Mutating a minibinder against a HicB family nuclease

The surface in question was a helix and its neighboring strands and loops on a HicB family RNase H-like nuclease from Pseudomonadota, possibly just one domain of that protein. The binder was a 63-residue miniprotein. All structures and binding outcomes here were computed, and none was measured.

Target: MIDPSNYNITVRKGWFDGEHCYEARVAELPDVAEYADSFEEAYALAIDTIEVTAEMLAAQGKAIPSPMIPADEYSGRVTLRLAKSLHRSLAQAADMEGVSLNQHLTNILNYYAGYAQGLEARNSSENTSWQLASQTEKQYKHLRLISTSEPNALEKQYA

Starting binder: DLFDRVRAAPSNIEKAEILLAAFRANPGSRRIAQFLRYYAQLASKDPRFPKERMYAISREARQ

A model of the two together, with the target as the first chain:
């Protein structure tokens, strides 16, 4: 069952058919508008209409659109100050890939976000973050012992 | 029954007219009022159904 109060409802006062009244609109349902003499009535009518819309779509075998996450809280625009050498390295990598610097940075950030979400999903049931970090550290120590040995260390790995 | 007739109607204008008649016969029904407002709003997207009529229906259904 849906919760209509989770939907993005906008109420404004204006002129509608020669009346100065309130219009409530639902961002997820752009075909819908409700009109009332007060903010509270317009909002309540919008709630009712979301319920009716869900019923009508369900009768057609369709799901009502999910509530939208408000994007206006975050613009998606960020300003970075980078060390000159890092800026050069990223610009050169982007050029090699045939993409803009912004696209290259976006790809890196999406990769990190996906990695971070995957790591968090693993940790949700136990505190495996300590175990994972410990395992990674052991792996690096093992590799370093092999690789940091003398150039002929494979013959003398038993040091 | 009423909602079977509404479902079978071929346009939002006809659905709204069916519900308007039903609302006038039973103005205390919040259920009929809800559906009447819904279909009047959809009907108003059709140029044959003026927005003035949608506003009038909305005012009637609020009482």

Each step tested a pair of binder mutations on the baseline, meaning the best design up to that point.

Step 1. In terms of predicted binding, L42M in helix 3 with Y55L in helix 4 was neither a gain nor a loss. Neither this variant nor the starting design could be placed reliably on the target, so there were no contacts to compare. The start remained the baseline.

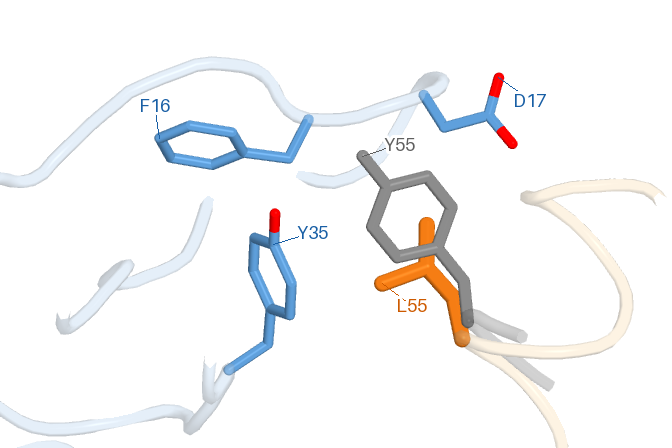
Y55L with target F16, D17 and Y35, showing the old side chain in gray, the new one in orange and target residues in blue. The close-ups each come from a single predicted structure, whose polar contacts are dashed; the text follows the consensus of the predictions, so the two can differ.

Step 2. After K45Q in helix 3 and R62L in helix 4, the predicted affinity was lower. Both removed positive charge, which may have mattered against an acidic surface, but without a dependable pose that was only a guess.

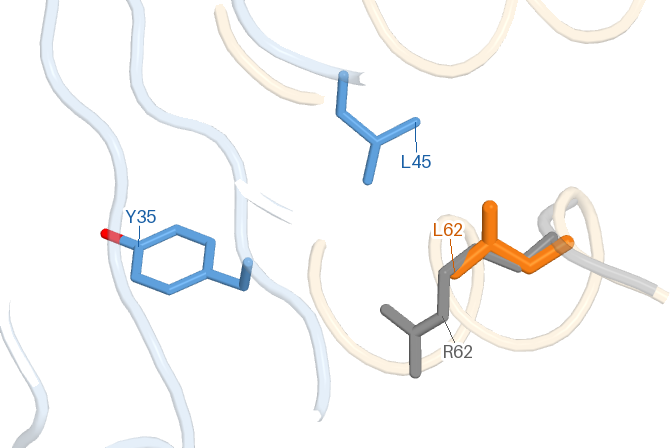
R62L with target Y35 and L45, the old binder overlaid on the new pose.

Step 3. Modelling placed Q41S in helix 3 with Y55E in helix 4 below the baseline. One shortened a polar side chain and the other traded an aromatic ring for an acid. The binding mode was still unresolved, so contacts offered no explanation.

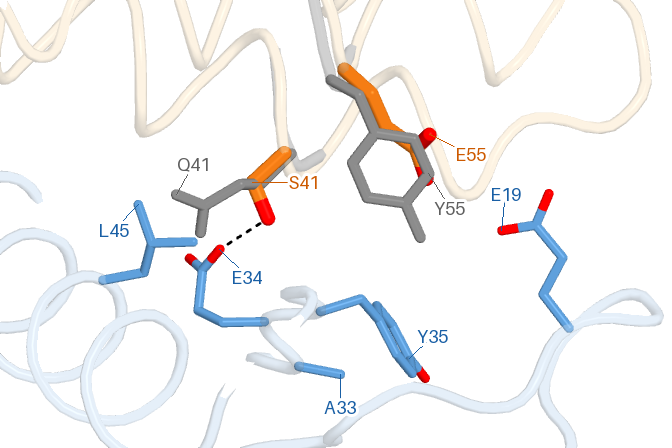
Q41S and Y55E with target E19, A33, E34, Y35 and L45, the old binder overlaid on the new pose.

Step 4. Y38I in helix 3 with S58K in helix 4 was a large predicted improvement and became the baseline. A well-defined pose appeared, with I38 resting on target T49, V52 and M56. K58 lay against target Y35 and hydrogen-bonded to the backbone of target A33. A compact hydrophobe plausibly suited that helical patch, while lysine could reach the backbone more easily than serine, though the credit could not be split.

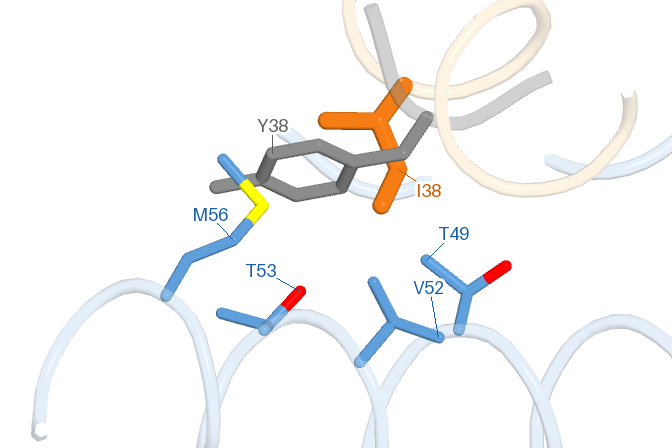
Y38I with target T49, V52, T53 and M56.

Step 5. After K58N and R59Y, both in helix 4, the expected affinity was far lower, and the pose became uncertain. K58 had held target A33 and Y35, and R59 had formed salt bridges with target D17 and E19. Asparagine was probably too short to replace lysine, and tyrosine had no positive charge to offer the acids.

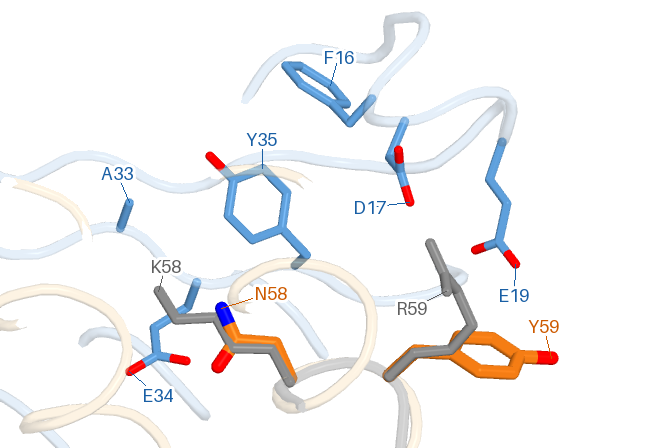
R59Y and K58N with target F16, D17, E19, A33, E34 and Y35, the variant overlaid on the earlier pose.

Step 6. Q41S with K58A was computed to fall below the baseline. Q41 had only grazed the target, whereas in the shifted pose S41 contacted target V32 and hydrogen-bonded to the A33 backbone. Binder L42 and M54 also picked up packing. A58, however, lost lysine's hydrogen bond and hardly reached target Y35, which probably outweighed those additions.

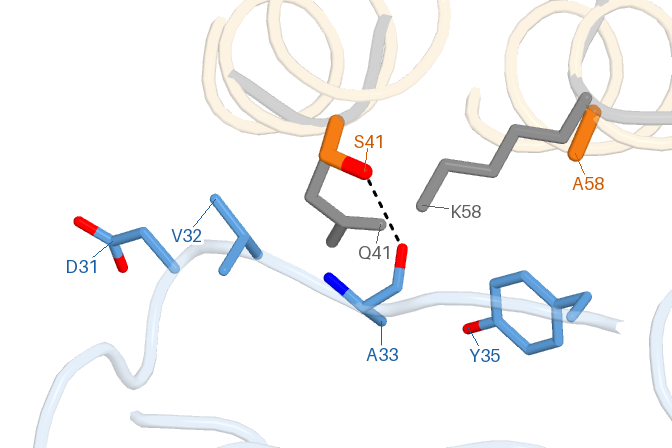
Q41S and K58A with target D31, V32, A33 and Y35, the old binder overlaid on the new pose.

Step 7. For predicted binding, Q34F with R37K in helix 3 was a big setback, leaving no reliable pose. Q34 had hydrogen-bonded to target D48 and touched V52, while R37 had salt-bridged target E34 and D48. Phenylalanine could not supply that hydrogen bond, and lysine, despite its charge, may have lacked the reach and geometry of arginine.

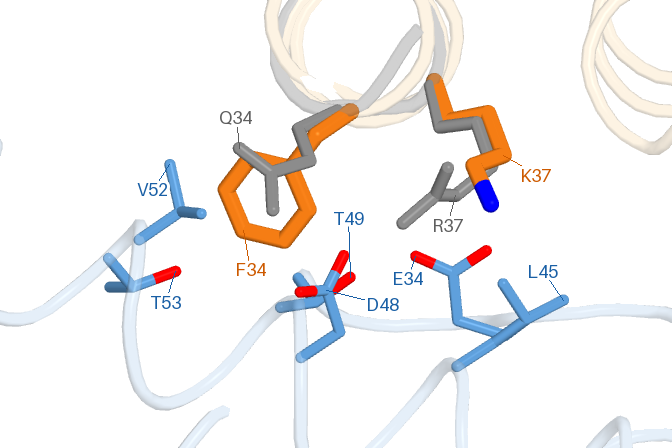
Q34F and R37K with target E34, L45, D48, T49, V52 and T53, the variant overlaid on the earlier pose.

Step 8. After I38Y and K58M, the modelled affinity dropped sharply, and the binder no longer docked convincingly. The original tyrosine was back at 38, perhaps too bulky for the spot on target T49, V52 and M56. Methionine kept roughly the length of K58 but lacked the amino group that had bonded to target A33.

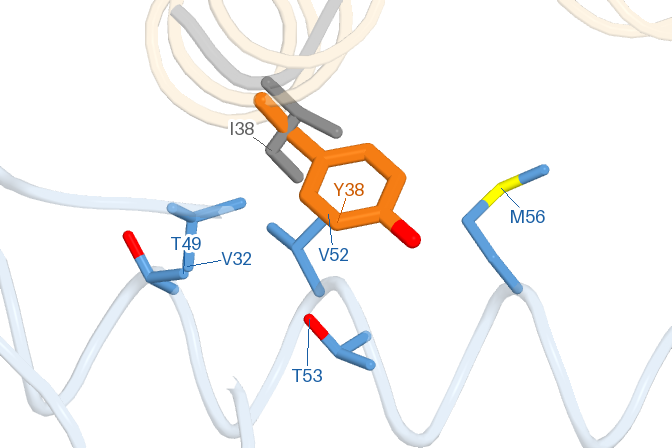
I38Y with target V32, T49, V52, T53 and M56.

Step 9. The prediction put R30Y with F35L, both in helix 3, below the baseline. The salt bridge from R30 to target D48 became a hydrogen bond. F35 had covered target V52 and M56, but the smaller leucine only brushed V52. The pose shifted, and binder Q34 and R37 lost their hold on D48, so both packing and charge pairing seemed to suffer.

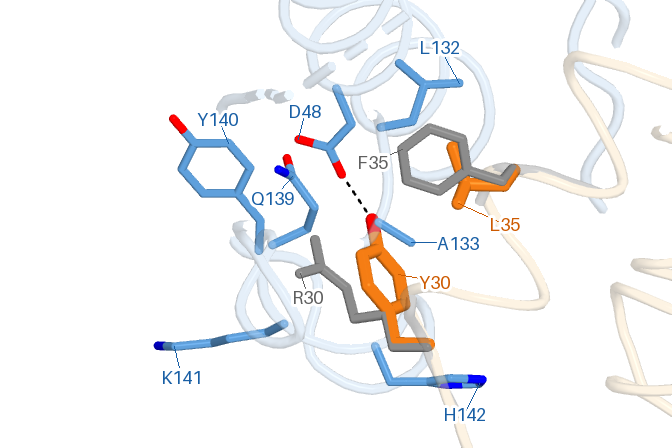
F35L and R30Y with target D48, L132, A133, Q139, Y140, K141 and H142, the old binder overlaid on the new pose.

Step 10. In predicted binding, Y55R with R62Y in helix 4 was a major loss, with no settled pose. Binder Y55 had lain against target F16, D17 and Y35. R62 had salt-bridged target E19, hydrogen-bonded to the Y35 backbone and packed against Y35 and A36. The net charge was unchanged, suggesting that the placement of ring and charge mattered.

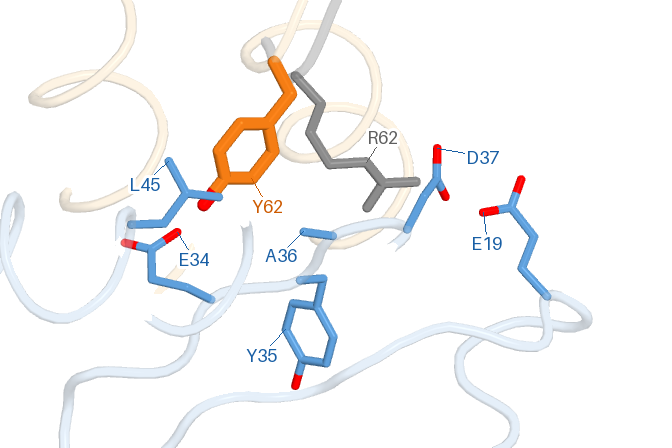
R62Y with target E19, E34, Y35, A36, D37 and L45, the variant overlaid on the earlier pose.

Step 11. After R37K and E52R, the computed affinity was much lower, and the pose was again unreliable. E52, in helix 4, had only skimmed target D17, so an arginine there looked electrostatically reasonable. As in step 7, suspicion fell on losing R37's fit to target E34 and D48, although R37K was not tested alone.

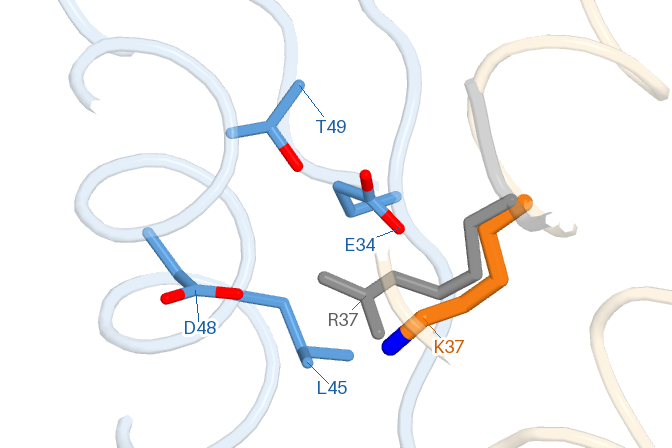
R37K with target E34, L45, D48 and T49, the variant overlaid on the earlier pose.

Step 12. Modelling ranked I38M with L42F, in helix 3, far below the baseline. The binder adopted a different pose. Position 38 left target T49, V52 and M56 for F16 and Y35, and position 42 left target D31 for D17 and Y35. Hydrophobicity alone was apparently not enough to preserve the earlier fit.

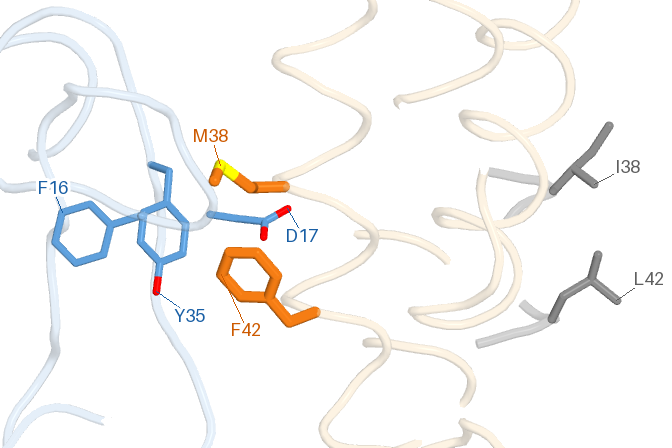
I38M and L42F with target F16, D17 and Y35, the old binder overlaid on the new pose.

Step 13. For predicted binding, Q34N with F35Y was an improvement, and both were carried forward. The new tyrosine kept the ring packing on target V52 and M56 and added a hydrogen bond to target E55. N34 still touched V52 but gave up D48, as did binder R37. The hydroxyl was a plausible source of the gain, since it paired with an acid beside the hydrophobic patch, but it was not isolated.

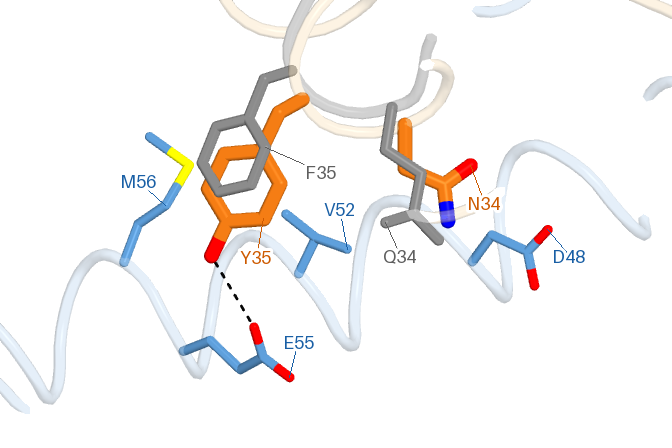
F35Y and Q34N with target D48, V52, E55 and M56.

Step 14. After R37G and R59K, the expected affinity was far below that of the new baseline. R37 had salt-bridged target E34 and hydrogen-bonded to T49, while glycine made no lasting contact and tends to weaken helices. K59 kept target E19 but lost D17, and binder R62 lost its E19 salt bridge. New contacts from K58 to target E34 and from R62 to target L45 apparently could not compensate.

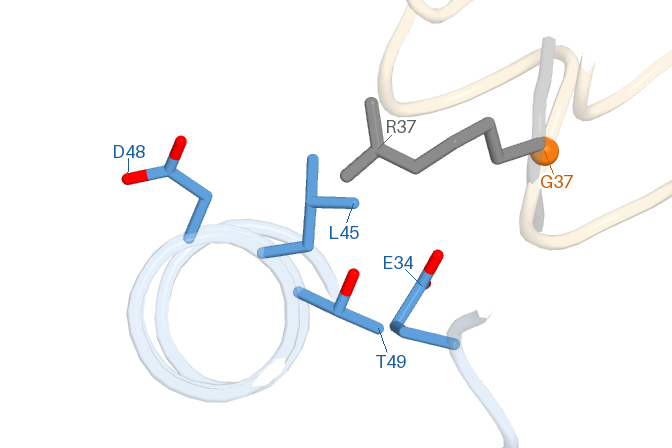
R37G with target E34, L45, D48 and T49.

Step 15. The calculation placed N34E with Y55I well below the baseline, without a trustworthy pose. N34 had touched target V52, and an acid there may have been repelled by nearby D48. Isoleucine also removed the flat ring that had rested on target D17 and Y35.

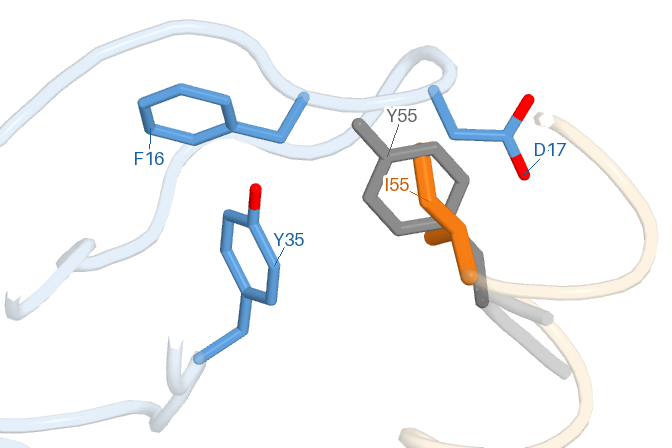
Y55I with target F16, D17 and Y35.

Step 16. In modelled binding, R37V with K45Y was a large move backward, and no clear pose survived. R37 had been salt-bridged to target E34, and K45 to target D31. Neither replacement could pair with a carboxylate that way, which likely loosened helix 3.

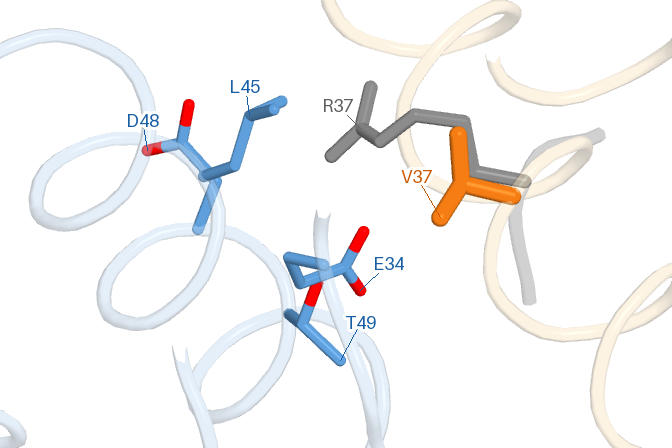
R37V with target E34, L45, D48 and T49.

Step 17. After R37E and Q63A, the predicted affinity fell steeply, and the placement became uncertain. Q63, at the binder's C-terminus, had made no persistent contact. The charge reversal was the likelier cause, as it put an acid where arginine had paired with target E34.

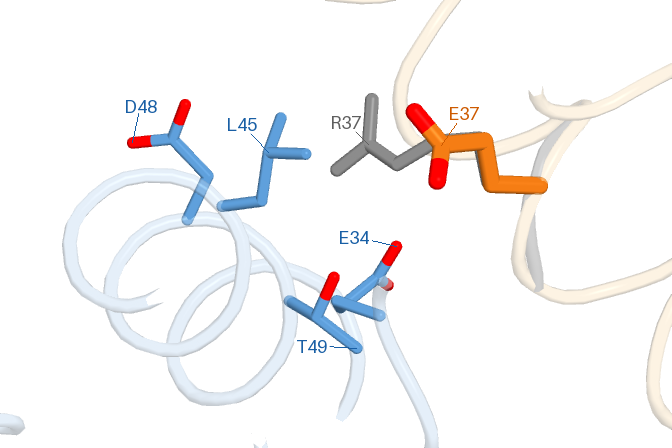
R37E with target E34, L45, D48 and T49, the variant overlaid on the earlier pose.

Step 18. Modelling put Q41S with E52Q above the baseline, and both were kept. Q41 had just brushed target D31 and A33, whereas S41 settled against V32. E52 had sat close to the like-charged target D17, and neutral glutamine presumably eased that repulsion, though R37 lost its hydrogen bond to target T49. Q41S had also appeared in the losses at steps 3 and 6, so its own contribution stayed unclear.

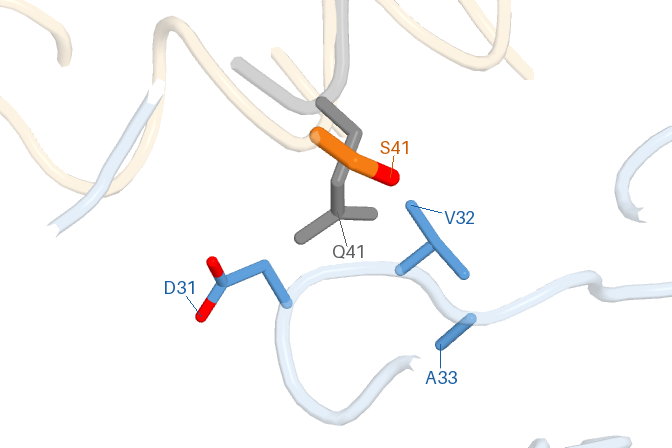
Q41S with target D31, V32 and A33.

The design from step 18 was the best overall, with a confidently modelled interface and far better predicted binding than the start. It carried Q34N, F35Y, Y38I, Q41S, E52Q and S58K.

Final binder: DLFDRVRAAPSNIEKAEILLAAFRANPGSRRIANYLRIYASLASKDPRFPKQRMYAIKREARQ

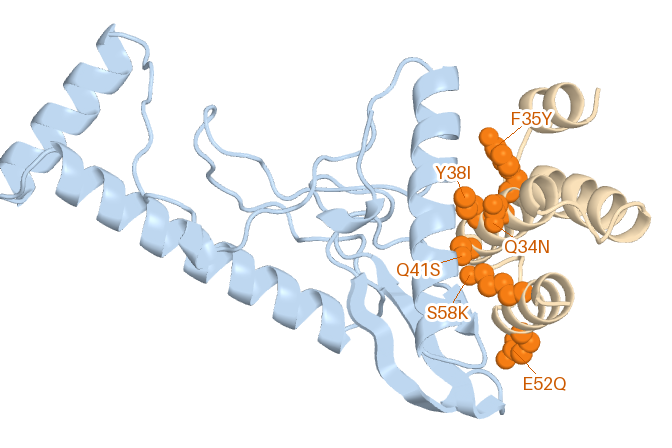
The final complex, with the target in pale blue, the binder in pale orange and side chains that differ from the start as orange spheres.

Taken together, the predictions favored a hydrophobic center surrounded by positive charge, with the caveat that mutations always came in pairs. On binder helix 3, that meant a compact, branched I38 on target T49, V52 and M56, with aromatic Y35 and Y39 alongside and the hydroxyl of binder Y35 reaching target E55. Binder R30, R31 and R37 paired with target D48, E55 and E34, respectively. Small polar residues fitted at binder 34 and 41, and K45 lay against target D31.

On helix 4, the models favored the Y55 ring against target F16, D17 and Y35, a lysine at 58 for the target A33 backbone, arginines at 59 and 62 for target D17 and E19, and a neutral residue at 52. They argued against replacing binder R37, even with lysine, changing K58, putting tyrosine or methionine at 38, removing the rings at 35 or 55, and placing acids beside the target's own carboxylates.